# Mutating an antibody Fv against an Acidaminococcus LysR substrate-binding domain-containing protein

Target sequence: MDRPIPQTGEFWLLKNQHLAKIVACPVEMVQNGTLCCVYMDYNNPNRLMADELEAFMESAHRLYES

Starting heavy and light chains, each numbered sequentially: VH: EVQLVQSGAEVKKPGASVKVSCKASGYTSEANIIHWVRQAPGQGLEWIGGIITVLDTTKYRRKFQGRVTMTADTSTSTVYMELSSLRSEDTAVYYCTRLRLRGGDLFIAYWGQGTLVTVSS VL: DVQVTQSPSSLSASVGDRVTITCRSSQSILYENIKKFFSWYLHKPGKAPQLLIYGASNRASGVPDRFSGSGSGTDFTLTISSLQPEDFATYYCLQAGVTSSTFGQGTKVEIK

In silico complex, binder last:
């Protein structure tokens, strides 16, 4: 990972064009050590989502508040 | 402060194309969410489409799909909307807008001054 | 596609009146963050629209406190508690999205 990883509180545009807010990154899965990014899908905020960190960064884009 | 300055009024014949520019001041190279909105005489506000600049991601309202193209030139902080195959019902004031995320709230924060496009035979 | 229904389409009112305008989103109530995408704008001829309320209930900077917004589920309301002469205008609600946005049809507030 040559790019800064997602940081808590950042907004990202997901592949499905939903807005995501980063909750925690990186998060290590106990069972296999996989690094994940945990986020809230703003279009469906009742549940948190987790995705593999590298896959997330390949498919989603950081947005800046301005 | 942010300002959006649009190109001047245009008069076009049916079947022609128009390209409206929108230059942002006070912007950086960061991604911006730009939506184009129009208002025809006696009508309400209508969303046309949007572009996320640095990402070059575009989405258009279905009724404009195939007739509208939105592009950005990040070196000049300028966004363009081109509407082709113009009809008389495309006569409207066209606004560029910039959306803002503030504490997770999403809204149009800035409006350009508007560009009158008149389509007449 | 999200549709936003705004009512009334027009109303006549006197200075000092309480005015209420409503919008309803067609989007599923399971998306609890609809209110964070909801905003209200004032529009006068010859000027660009002006932001009044964002996040359903937050007043934009410089907006008088006679303007208030509320909403739950898919129903959102703009209230003007005591109408002033400068408030005669057309009002629009917006459900914003990163890649698409939907306006209500507008409400023209006219002097009685």
């Amino acid at each position: 990972m040559d790019r800064p990883i997602p940081q808590t509180g950042e907004f990202w545009l997901l592949k499905n064009q939903h807005l995501a807010k980063i909750v925690a990154c990186p998060v290590e899965m106990v069972q296999n050590g996989t690094l994940c990014c945990v986020y809230m899908d703003y279009n469906n905020p009742n549940r948190l989502m987790a995705d593999e960190l590298e896959a997330f960064m390949e498919s989603a884009h950081r947005l800046y508040e301005s | 402060e942010v300002q959006l300055v649009q190109s001047g009024a245009e008069v076009k014949k049916p079947g022609a194309s128009v390209k409206v520019s929108c230059k942002a001041s006070g912007y950086t190279s960061e991604a911006n969410i730009i939506h184009w909105v129009r208002q025809a005489p006696g009508q309400g506000l209508e969303w046309i489409g949007g572009i996320i600049t640095v990402l070059d991601t575009t989405k258009y309202r279905r009724k404009f799909q195939g007739r509208v193209t939105m592009t950005a030139d990040t070196s000049t902080s300028t966004v363009y909307m081109e509407l082709s195959s113009l009809r008389s019902e495309d006569t409207a004031v066209y606004y560029c807008t910039r959306l803002r995320l503030r504490g997770g709230d999403l809204f149009i924060a800035y409006w350009g001054q508007g560009t009158l496009v008149t389509v007449s035979s | 596609d999200v549709q936003v229904t705004q009512s009334p389409s027009s109303l006549s009112a006197s200075v000092g009146d309480r005015v209420t305008i409503t919008c309803r989103s067609s989007q599923s109530i399971l998306y609890e963050n609809i209110k964070k995408f909801f905003s209200w704008y004032l529009h006068k001829p010859g000027k660009a629209p002006q932001l009044l309320i964002y996040g359903a209930s937050n007043r934009a900077s410089g907006v008088p406190d006679r303007f208030s917004g509320s909403g739950s589920g898919t129903d959102f309301t703009l209230t003007i508690s005591s109408l002033q002469p400068e408030d005669f205008a057309t009002y629009y609600c917006l459900q914003a999205g990163v890649t698409s946005s939907t306006f209500g049809q507008g409400t023209k507030v006219e002097i009685k």

All structures here were modeled, and every effect on binding is a prediction rather than a measurement.

## Light N to I at position 33 and T to V at position 99

For the variant with these two light-chain mutations, the predicted strength of binding grew. In CDR-L1, light N33 had rested against target Y42, and isoleucine reached target P45 as well. In CDR-L3, light V99 lay against target Q17, as threonine had. Covering the tyrosine and proline rings with a nonpolar side chain may have helped, although neither mutation was tested alone. Both were carried forward in the running best.

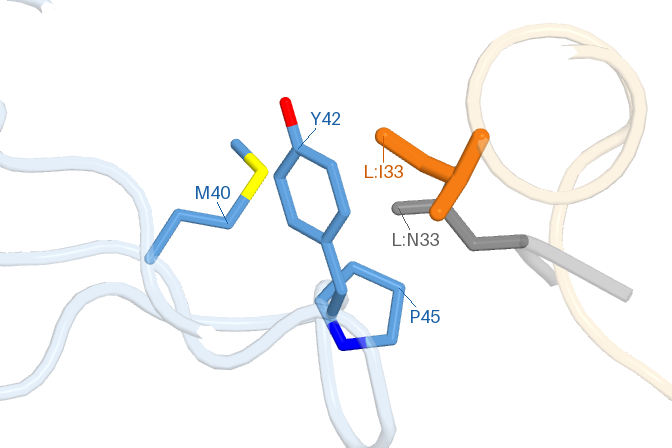
Light N to I at position 33, with the old side chain gray, the new one orange, and target M40, Y42 and P45 blue. Throughout, dashed lines are the polar contacts of just the one model drawn; some don't hold up in repeat predictions, and the text doesn't count them.

## Heavy T to V at position 57, light I to Y at position 33

The computed outcome of this pair was a gain in binding. Light Y33 kept target Y42 and P45 and added M40, while light I29 settled against target N43. Heavy position 57, in CDR-H2, merely went from grazing target Q17 to grazing L13. A broad aromatic ring plausibly suited the largely nonpolar patch around target Y42. Both mutations joined the running best.

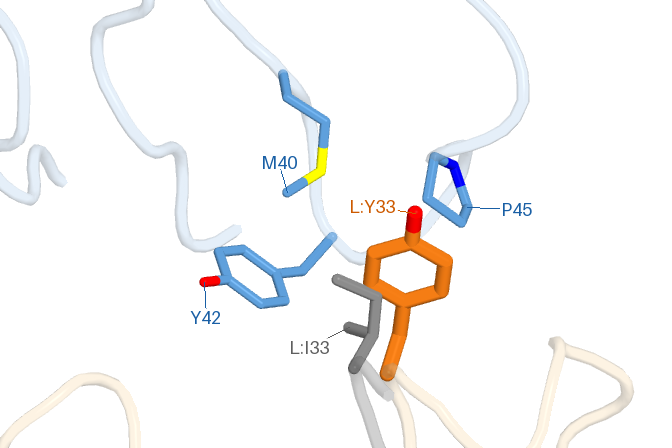
Light I to Y at position 33, beside target M40, Y42 and P45.

## Heavy E to V at position 30 and L to K at position 101

Together, these mutations were predicted to impair binding severely. Heavy E30 in CDR-H1 had leaned on target Y64. Heavy L101 in CDR-H3 had contacted target F11 and E65 and formed a backbone-to-backbone hydrogen bond with S66. The variant could not be placed reliably, so the cost of putting a charge beside target F11 is only a possible explanation. Neither mutation was kept.

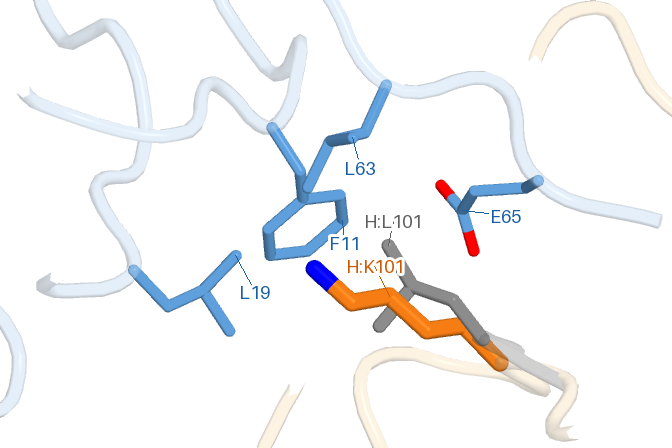
Heavy L to K at position 101, overlaid on the earlier pose with target F11, L19, L63 and E65.

## Heavy K to G at position 59, L to F at position 101 and G to A at position 104

These CDR-H2 and CDR-H3 mutations greatly weakened modeled binding. Heavy K59 had only brushed target Q17, while heavy L101 lay against target F11 and E65 and heavy G104 skimmed the same pair. No dependable arrangement emerged afterward. Two larger side chains may have crowded CDR-H3 against that surface. The running best stood.

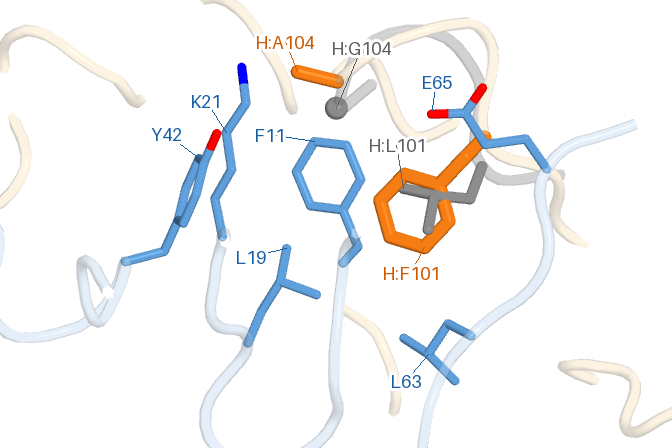
Heavy L to F at position 101 and G to A at position 104, near target F11, L19, L63 and E65.

## Heavy R to K at position 100, light Y to R at position 33

It would seem that this combination left predicted affinity far lower. Heavy R100 in CDR-H3 had hydrogen-bonded to the backbone of target S66, and light Y33 had covered target M40, Y42 and P45. The new contacts were too uncertain to read. Lysine keeps arginine's charge but not its bonding geometry, and a charged arginine may have replaced the tyrosine ring poorly. Both mutations were dropped.

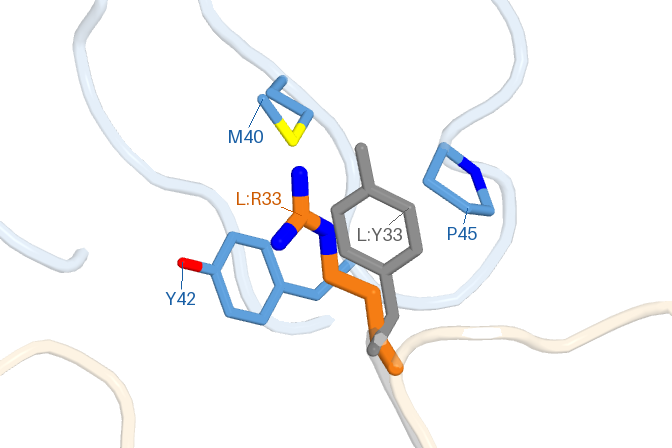
Light Y to R at position 33, with target M40, Y42 and P45.

## Heavy V to T at position 57, light Y to F at position 33

For this variant, the expected strength of binding shrank. Light F33 met the same three target residues as tyrosine, but light I29 lost its contact with target N43. Heavy T57 again grazed target Q17 instead of L13. The tyrosine hydroxyl, the valine or both may have mattered; the contacts did not settle which. The running best retained heavy V57 and light Y33.

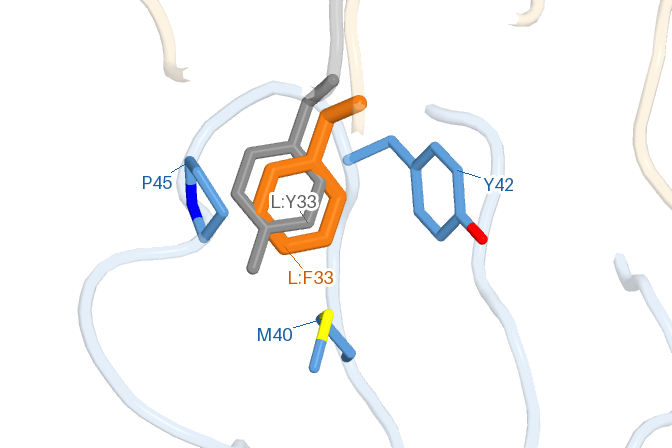
Light Y to F at position 33, with target M40, Y42 and P45.

## Heavy R to Q at position 100, light L to M at position 30 and Y to S at position 31

The predicted outcome of the three mutations was a gain in binding. Heavy Q100 still hydrogen-bonded to target S66, so that contact needed no positive charge, and the backbone of heavy G104 gained a bond to target E65. In CDR-L1, light L30 had skimmed target N46, whereas the flexible methionine lay against Y42. Light position 31 made no lasting contact either way.

These additions apparently outweighed the loss of contacts from light I29, K36 and V99 to target N43, Y42 and L13, respectively. All three mutations were carried forward.

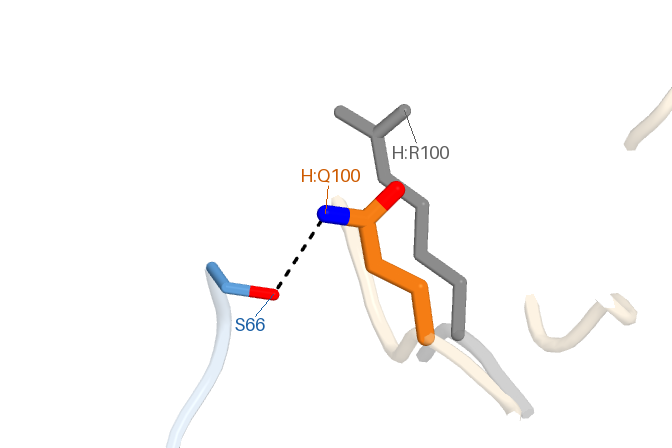
Heavy R to Q at position 100, beside target S66.

## Heavy G to V at position 104, light Y to P at position 33 and V to I at position 98

This set probably impaired binding badly, according to the modeling. Heavy G104 had bonded to target E65, light Y33 had covered the target Y42 patch, and light V98 in CDR-L3 had nestled among target L13, L19 and L63. No trustworthy complex emerged. Valine and proline restrict the backbone and might have distorted their loops, while isoleucine might have crowded the leucines. The variant was set aside.

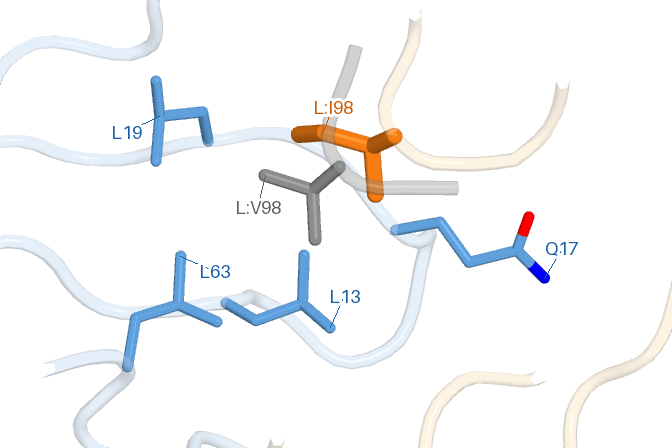
Light V to I at position 98, among target L13, Q17, L19 and L63.

## Light I to S at position 29 and K to N at position 35

These two CDR-L1 mutations strengthened predicted binding. Light I29 had by now only glanced off target N43 and P45, whereas serine hydrogen-bonded to the N43 backbone. Light V99 also regained target L13. Light position 35 had no persistent contact before or after. A small hydroxyl side chain seemed a better partner for exposed backbone than a hydrocarbon. Both mutations entered the running best.

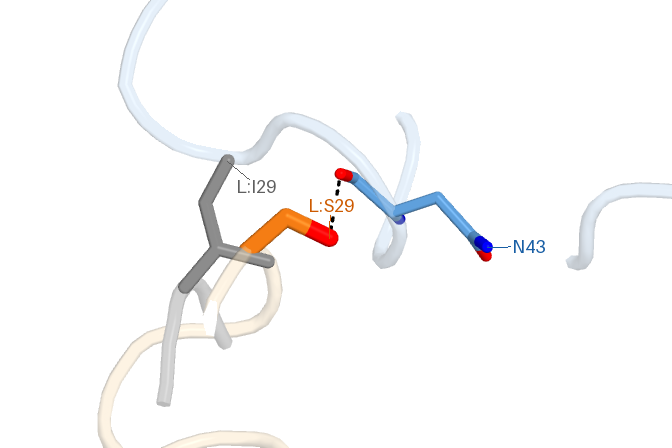
Light I to S at position 29, beside target N43.

## Heavy Q to H at position 100 and G to V at position 104, light F to W at position 37

These mutations appeared to leave computed affinity much lower. Heavy Q100 and G104 had hydrogen-bonded to target S66 and E65, respectively, and light F37 in CDR-L1 had bridged target L19 and Y42. Every replacement added bulk, which suggests crowding, but there was no reliable structure to confirm it. None was retained.

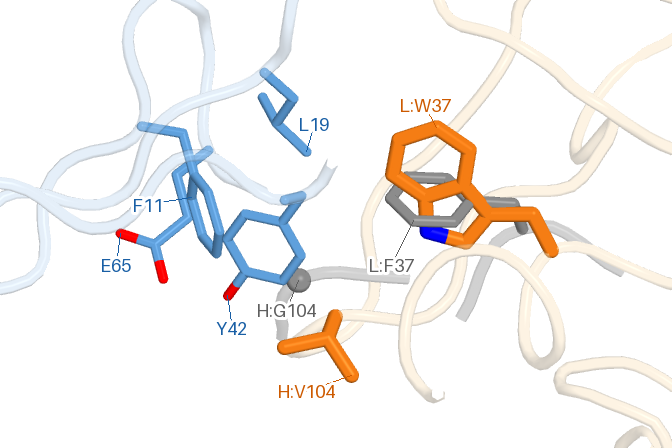
Light F to W at position 37 and heavy G to V at position 104, with target F11, L19, Y42 and E65.

## Heavy L to Q at position 55 and G to K at position 104

For this variant, the modeled strength of binding shrank sharply. Heavy L55 in CDR-H2 had rested on target H61; glutamine hydrogen-bonded to target H61, Q17 and the backbone of L13 and L14. Heavy K104 touched target F11 and Y42 but lacked glycine's bond to E65. The binder shifted, and heavy E30 left target Y64 for H61, R62 and a salt bridge with R3.

The bonds from heavy L101 to target S66 and light S29 to target N43 also disappeared. The new polar contacts apparently did not compensate for the displaced ones, and the running best was unchanged.

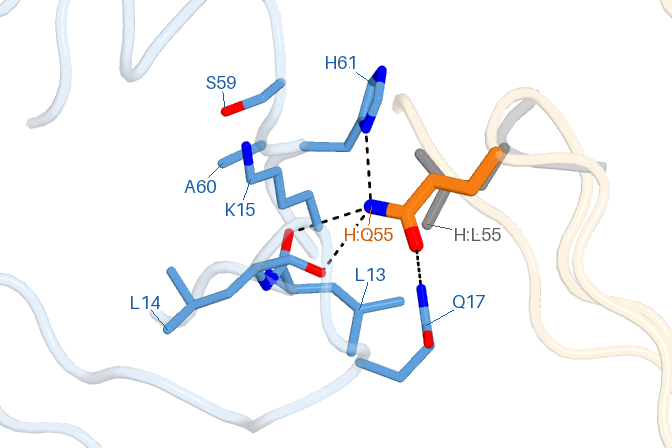
Heavy L to Q at position 55, with the earlier binder overlaid on the new pose near target L13, L14, Q17 and H61.

## Heavy G to N at position 103, light Y to N at position 33

The expected outcome of these mutations was a large loss of binding. Heavy N103 preserved glycine's backbone bond to target E65, but its CDR-H3 neighbors L101 and G104 lost theirs to target S66 and E65. Light N33 kept target Y42 but no longer reached M40 or P45. Light S29 lost its bond to target N43, although light K36 regained target Y42. Both reduced nonpolar coverage and a disturbed CDR-H3 could have contributed. The pair was discarded.

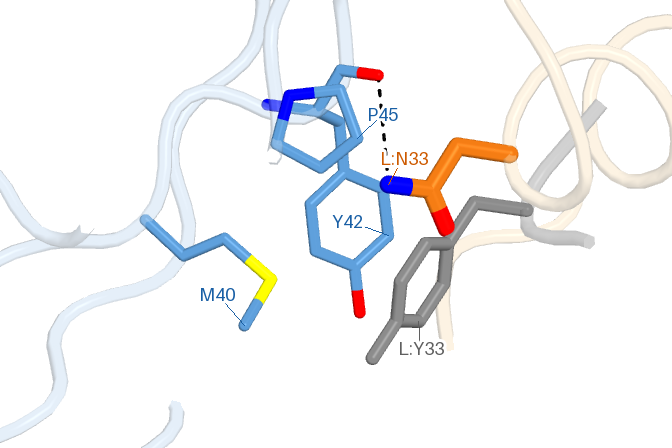
Light Y to N at position 33, with target M40, Y42 and P45.

## Light V to Y at position 98 and V to L at position 99

This pair was predicted to impair binding greatly. Light V98 had fitted against target L13, L19 and L63, and light V99 against target L13 and Q17. The variant's placement was uncertain, but the leucine cluster may have lacked room for larger side chains. Both valines stayed in the running best.

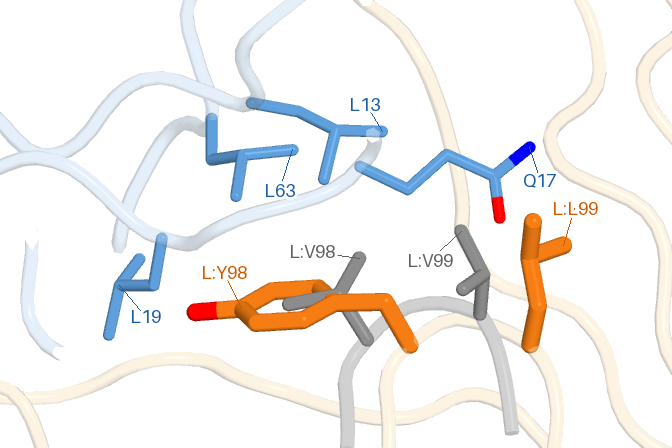
Light V to Y at position 98 and V to L at position 99, with target L13, Q17, L19 and L63.

## Heavy L to D at position 55 and R to D at position 102

These acidic mutations in CDR-H2 and CDR-H3 drastically weakened computed binding. Heavy D55 stayed against target H61 and added a hydrogen bond to it. Heavy R102 had grazed target E65 and S66, whereas aspartate grazed only E65. Light S29 lost target N43, and light V99 lost target L13. Repulsion from target E65, or the cost of stripping water from aspartate, may have outweighed the new bond. Neither mutation was adopted.

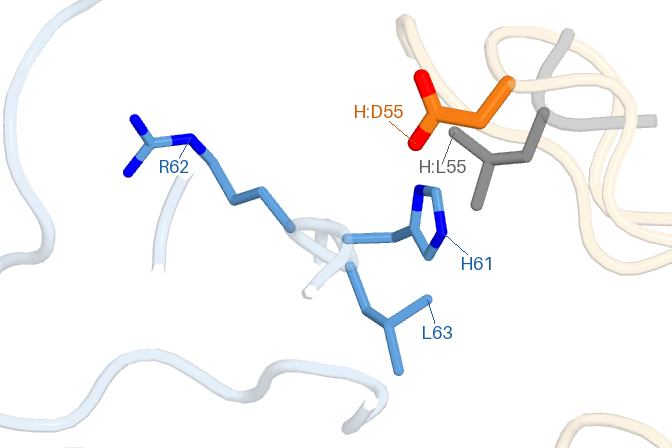
Heavy L to D at position 55, beside target H61, R62 and L63.

## Heavy R to S at position 102, light S to L at position 29 and M to L at position 30

It would seem that these mutations left predicted affinity far lower. Neither light-chain leucine engaged the target steadily, so serine's bond to target N43 and methionine's contact with target Y42 were gone. Heavy S102 skimmed target E65 and S66 as arginine had, and heavy L101 gained target L63. The CDR-L1 losses offered the most visible explanation, though removing a positive charge near target E65 may also have mattered. The running best stood.

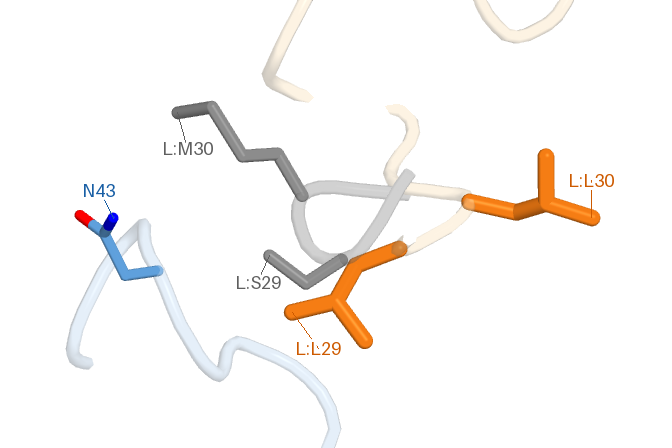
Light M to L at position 30 and S to L at position 29, with the earlier binder overlaid on the new pose near target N43.

## The final design and what the target asks of a binder

The overall best was the variant that introduced light S29 and N35, and its predicted binding was far better than that of the starting design. It also carried heavy V57 and Q100 and light M30, S31, Y33 and V99, and its interface was modeled with confidence.

Final sequences: VH: EVQLVQSGAEVKKPGASVKVSCKASGYTSEANIIHWVRQAPGQGLEWIGGIITVLDVTKYRRKFQGRVTMTADTSTSTVYMELSSLRSEDTAVYYCTRLQLRGGDLFIAYWGQGTLVTVSS VL: DVQVTQSPSSLSASVGDRVTITCRSSQSSMSEYINKFFSWYLHKPGKAPQLLIYGASNRASGVPDRFSGSGSGTDFTLTISSLQPEDFATYYCLQAGVVSSTFGQGTKVEIK

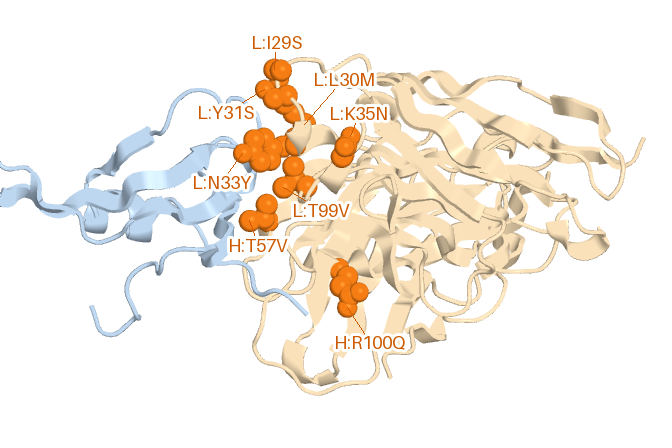
The whole final complex, with the target pale blue, the binder pale orange and side chains that differ from the start as orange spheres.

Because mutations always came in groups, preferences at single positions are inferences. On the light chain, the predictions favor nonpolar and aromatic coverage of target Y42 by M30, Y33 and F37, with the binder's tyrosine extending to target M40 and P45. They also favor a small hydrogen-bonding residue at light position 29 for target N43, and compact valines at light positions 98 and 99 beside the target's leucines.

On the heavy chain, they favor E30 against target Y64, L55 against target H61, L101 against target F11, and a neutral, polar Q100 at target S66. Glycines at heavy positions 103 and 104 suit backbone bonding to target E65.

The predictions argue against any side chain at heavy position 104, extra bulk at heavy position 101 or light positions 37, 98 and 99, and aspartates at heavy positions 55 and 102. They also disfavor gaining new hydrogen bonds at the expense of those to target N43, E65 and S66.